Target, a protease from Dysgonomonas: MGKKVAVIAFSPVNGMGLFQYLEAFFENQIQYKTFAIDSVKEIKTNSGISITLDDVIANLKGHESEYDALVFSCGDAMISFKDNADKPYYKDMFEVLKNFNDQGKLIAGHCAAAVIFEKAGITTGKKVAVHPYGKPAIQNGTATDDKFVVDHNLYTAQCEGSIWQLMPDLLAALK

Starting design, a 71-residue minibinder: GPSNEEAERIIERLKDQIPPDSSAEEIYRIMKENLPPDTSTRAMILAFVTLFAPTFSDEVVEEVLELLRQN

The site comprised the target's H131–A137 stretch, with D76, K82, C111, D145 and E160 nearby. The binder met it mainly with helix 3, supported by helices 1 and 4. All structures and outcomes here were computed by a model, and none was tested experimentally. Each variant was built on, and compared with, the best design so far, the incumbent. Replacements always refer to the binder.

R42Q+L46G+L51M changed helix 3, where R42 had formed a salt bridge with target E160 and touched D76 and C111, L46 had lain against H131, Y133 and G134, and L51 against P136. The variant ranked far worse, and the model could not place it reliably. Glycine strips away a hydrophobic side chain and tends to weaken a helix, making L46G a plausible but unproven cause.

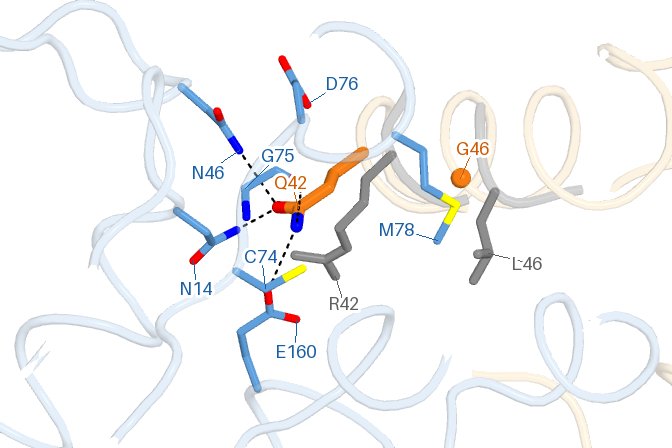
R42Q and L46G near target D76, M78 and E160, with old side chains gray, new ones orange and target residues blue. Here and below, any dashes link polar atoms that lie close in one sampled model; a bond that most other predictions lack is treated as absent in the text.

T50S shrank a helix 3 residue that had hydrogen-bonded to the backbone of target Y133 and touched G134, P136 and A137. It ranked better and became the incumbent. Serine kept the hydrogen bond, and binder R69 gained one to target S80. Shedding a methyl group probably eased the fit against the target's backbone.

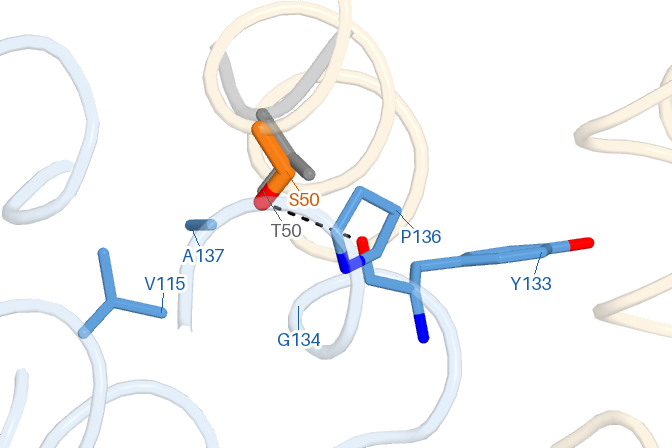
T50S with target Y133, G134, P136 and A137.

I45V shortened a helix 3 side chain that had rested on target I79. The ranking was about the same, so isoleucine stayed. Valine met target A77 and M78 instead, while binder L46 and V49 left I79 and R69 lost its bond to S80, apparently an even trade.

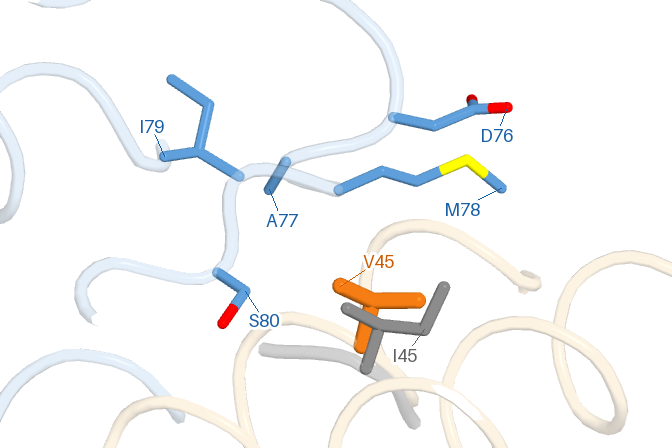
I45V with target A77, M78 and I79.

R42N+A43D+E62R altered several charges. R42 had paired with target D76 and E160, A43 had touched Y133, and E62 in helix 4 had sat beside the similarly negative D83. The calculation favored the combination, which was carried forward. N42 hydrogen-bonded to target D76, D43 did so to H131, and R62 merely grazed K82. The new bonds or relief of repulsion may have helped, and the salt bridges of R42 were evidently dispensable here.

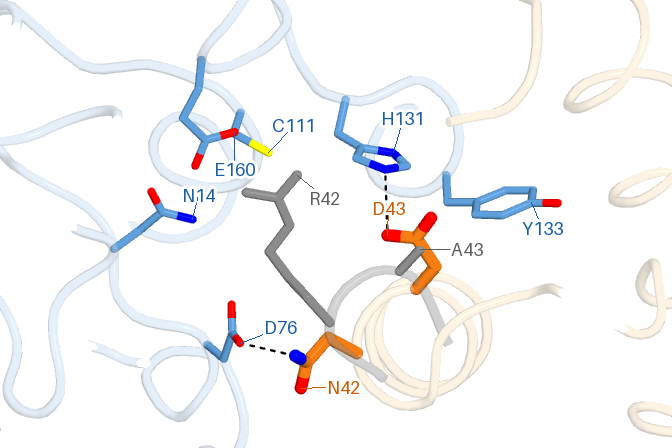
R42N and A43D with target D76, H131, Y133 and E160.

A47L enlarged a helix 3 residue in contact with target Y133. It was predicted to be advantageous and joined the incumbent. Leucine probably covered the aromatic ring more fully. Binder I45 and L46 also reached target M78, although the D58 salt bridge to K82 and the R69 bond to S80 disappeared.

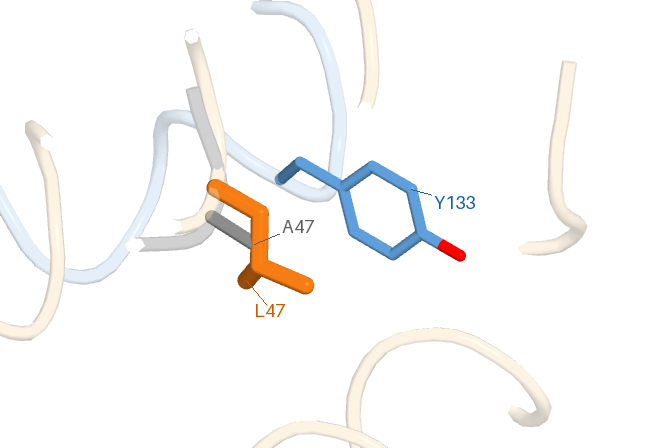
A47L beside target Y133.

L68I concerned a helix 4 residue with no lasting hold on the target. It scored level with the incumbent and was not kept. Isoleucine stayed clear of the interface too, which likely explained the indifference.

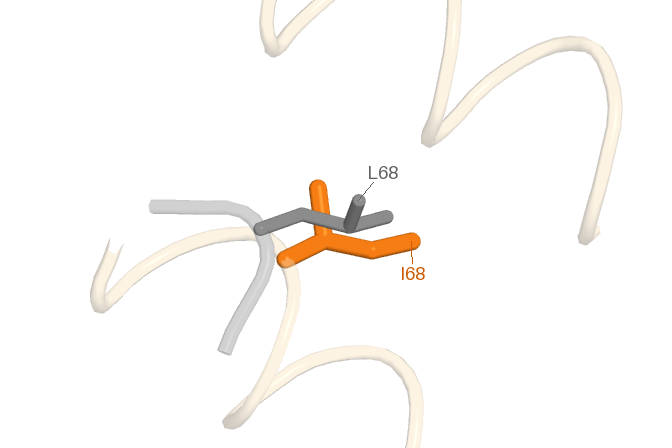
L68I, with no target residue near enough to draw.

I10V trimmed a helix 1 residue that had leaned on target Y133. The calculation had no clear preference, and I10 remained. Valine only brushed the ring, while binder D58 regained its salt bridge to K82. The contact at position 10 seemed to be a minor one.

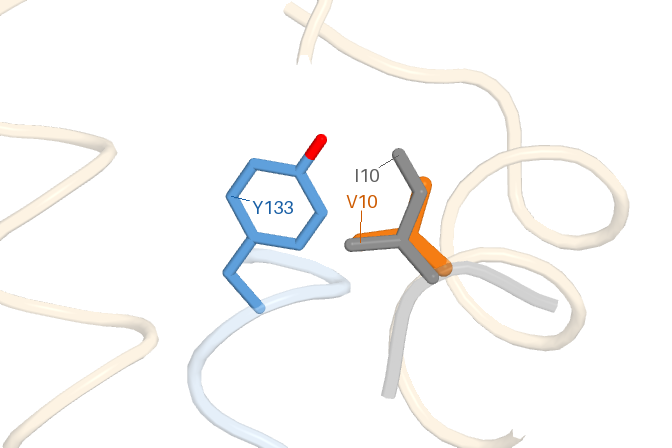
I10V beside target Y133.

S50L replaced the serine that had bonded to the backbone of target Y133 and nestled against G134, P136 and A137. It was far inferior by the score. Leucine pointed toward target M78 and V115, the hydrogen bond vanished, and binder L35 left Y133 while I45 and L46 left M78. A bulky side chain without a hydroxyl probably could neither fit nor bond in the original spot.

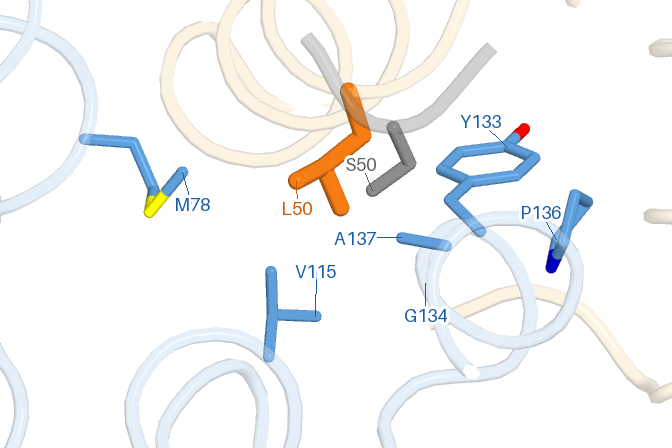
S50L among target M78, V115, Y133 and G134.

D58H changed a helix 4 residue that, in this incumbent, made no consistent target contact. It was predicted to be tolerated without benefit and was set aside. Histidine lay against target K82, a peripheral contact that apparently added little.

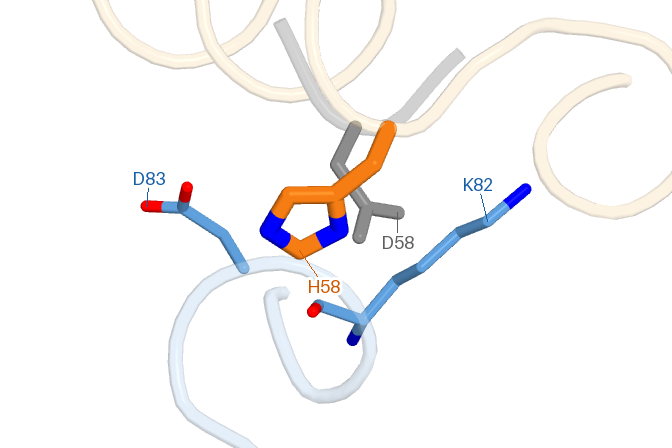
D58H near target K82 and D83.

L47Y+F56W+L65W introduced large aromatics. L47 had covered target Y133, F56 in a loop had stayed off the target, and L65 in helix 4 had touched F81. The variant scored far below the incumbent, with no dependable binding arrangement predicted. Crowding at the interface or within the binder was plausible, though no single replacement could be blamed.

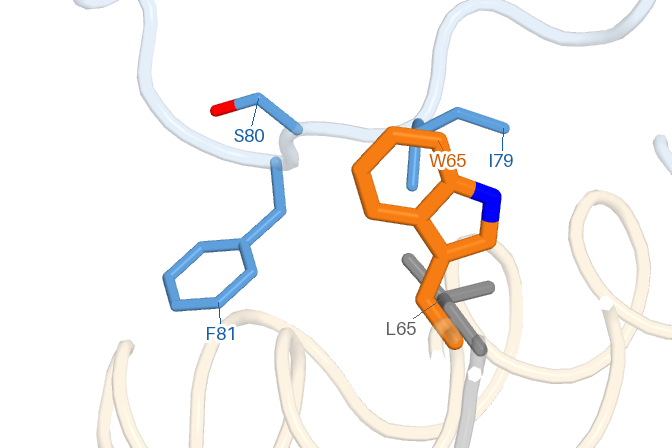
L65W near target I79, S80 and F81.

N4D+L46H+A53S spanned helices 1 and 3. N4 had hydrogen-bonded to target Q158 and the D145 backbone, L46 had sat among M78, A112, H131, Y133 and G134, and A53 had skimmed K82. The calculation strongly disfavored the set and left its placement uncertain. A polar histidine may have suited the enclosed leucine site poorly, but the other replacements could have contributed.

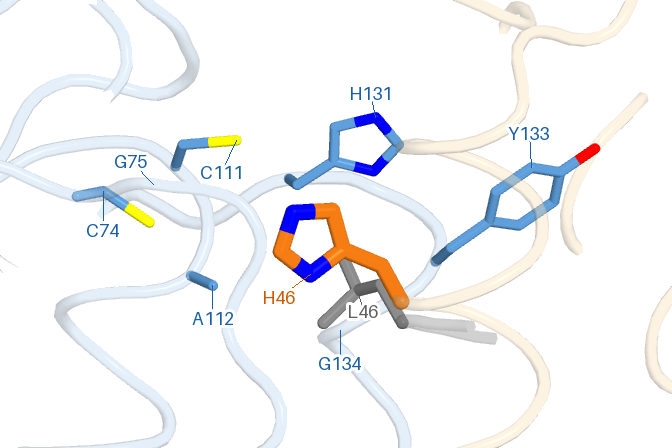
L46H among target A112, H131, Y133 and G134.

V49S put a small polar residue where helix 3 had touched target M78. It ranked alongside the incumbent and was not adopted. Serine just reached target I79, binder I45 and L46 lost M78, and D58 paired with K82 again. Hydrophobic contact with M78 appeared optional.

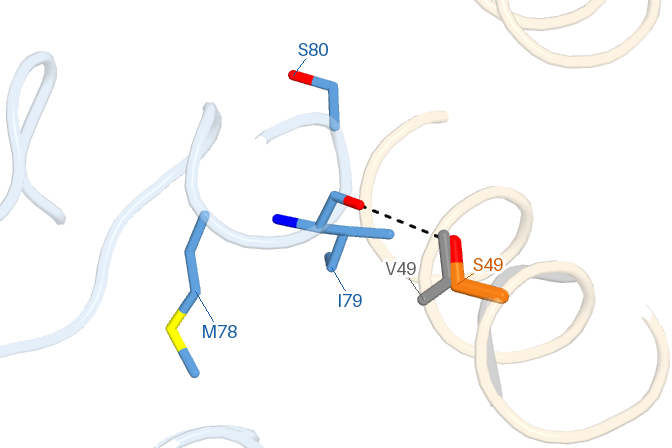
V49S with target M78, I79 and S80.

V49E placed a charge at the same position, again replacing the valine against target M78. The score hardly moved, and valine stayed. Glutamate lay along target I79 and S80, and binder I45 and L46 again left M78, but L46 reached I79 while D58 and R69 recovered their polar contacts. Position 49 was probably exposed enough to accept varied chemistry.

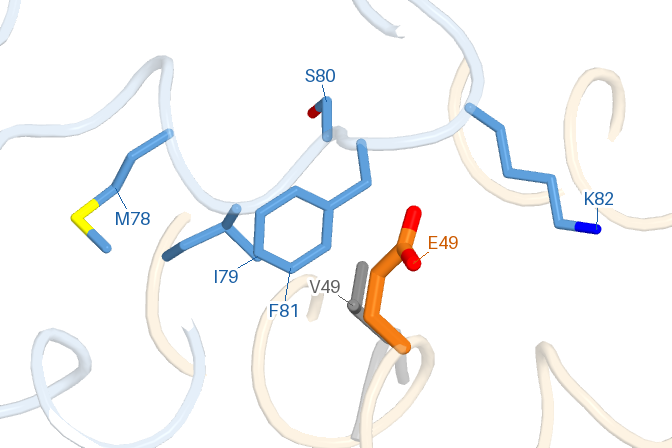
V49E with target M78, I79, S80 and F81.

N4D, now alone, replaced the helix 1 asparagine bonded to target Q158 and the D145 backbone. It ranked worse. Aspartate gained a salt bridge to target K135, as binder R62 did to D83, but it lost the hydrogen bonds and brought a negative charge next to D145. The amide, which can donate hydrogen bonds as a carboxylate cannot, was likely worth more than the new ion pairs.

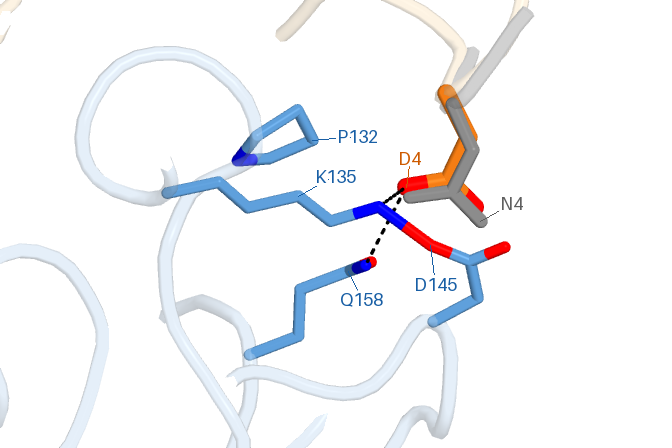
N4D with target K135, D145 and Q158.

I10E+V49I+S50E changed residues that had touched target Y133, M78 and the Y133–A137 stretch, respectively. The combination was predicted to be severely damaging. E10 hydrogen-bonded to target Y133 and I49 kept M78, but E50 gave up the backbone bond, meeting V115 and forming a salt bridge with K119. Binder N4, L35 and L46 also lost contacts. The parallel with S50L suggested bulk at position 50 as the cause, without isolating it.

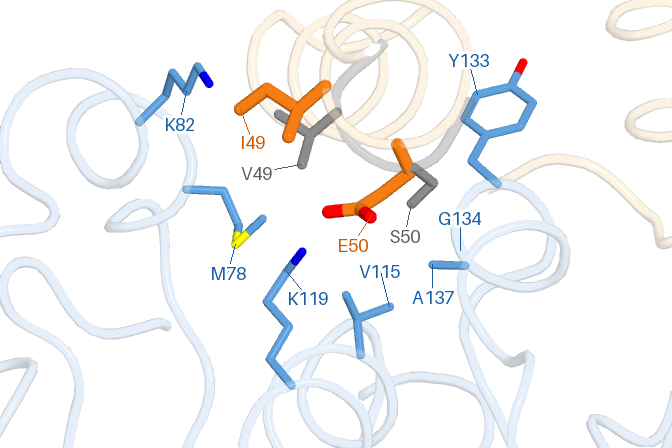
S50E and V49I with target M78, V115, K119 and Y133.

E8Q neutralized a helix 1 residue that had not engaged the target consistently. The variant was neither favored nor disfavored, and was dropped. Glutamine found no partner either, and the shifts elsewhere, including binder L65 reaching target S80, seemed inconsequential.

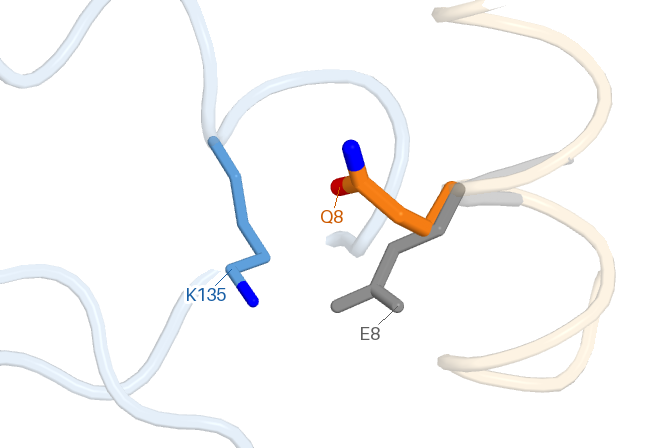
E8Q near target K135.

L35I reshaped a loop residue that had bordered target Y133. It ranked about equal, leaving the incumbent in place. Isoleucine scarcely met the ring and binder L46 lost M78, suggesting that neither contact carried much weight.

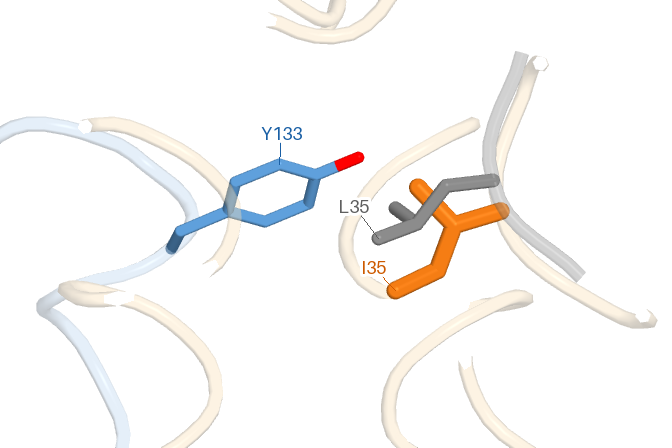
L35I beside target Y133.

E8D+T41L+N42Y changed E8 and the helix 3 residue T41, both without stable target contacts, along with N42, which had touched target D76. It scored above the incumbent and replaced it. D8 formed a salt bridge with target K135 despite lying near D145, Y42 spanned D76 and I79, and L41 stayed off the target. Binder I45 and L46 left M78. The ion pair, the broader tyrosine surface or leucine's preference for helices could each have helped.

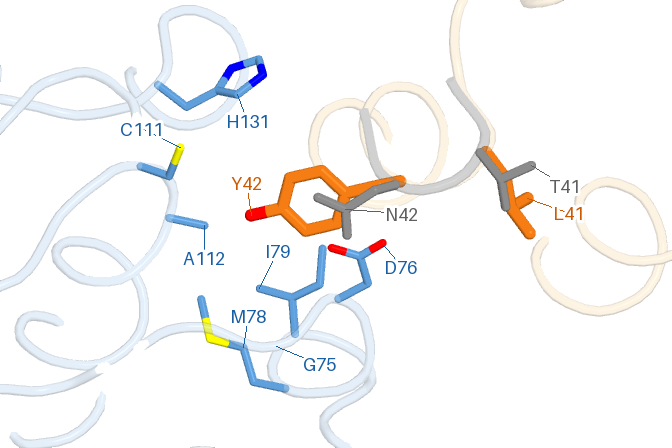
N42Y and T41L near target D76, M78 and I79.

That variant was the best overall. It carried E8D+T41L+R42Y+A43D+A47L+T50S+E62R relative to the start, ranked far better than it, and had a confidently predicted interface.

Final design: GPSNEEADRIIERLKDQIPPDSSAEEIYRIMKENLPPDTSLYDMILLFVSLFAPTFSDEVVREVLELLRQN

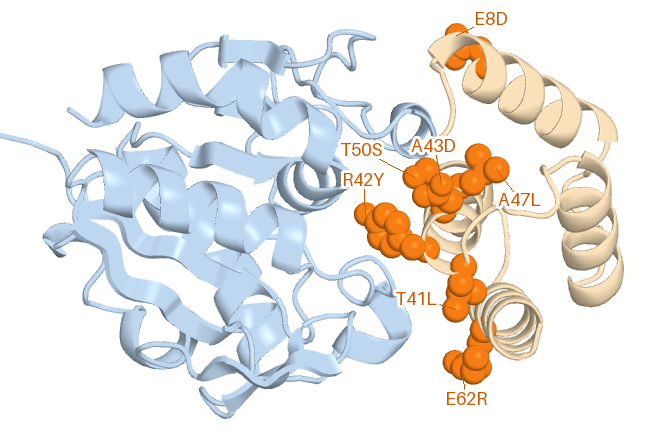
The final complex, with the target pale blue, the binder pale orange and side chains that differ from the start as orange spheres.

Taken together, the predictions favored a binder that surrounded target Y133 with nonpolar side chains and hydrogen-bonded to its backbone. Helix 3 carried that interface, with a small hydroxyl at position 50, serine ahead of threonine, and leucine ahead of alanine at 47. Every well-ranked design kept L46 against target H131–G134 and L51 against P136, although these were only changed in combinations. In helix 1, the predictions preferred a neutral amide at position 4, bonding to target D145 and Q158. Y42 against target D76 and I79, D43 bonded to H131, and D8 paired with K135 were favored only as parts of larger sets.

Binder positions 10, 35, 45, 58 and 68 tolerated the single replacements tried, and 49 accepted even a charge. The predictions argued against bulk at 50 and aspartate at 4 and, less directly, against glycine or histidine at 46 and several large aromatics at once. New salt bridges did not make up for lost hydrogen bonds to the target's backbone in the variants that made that trade.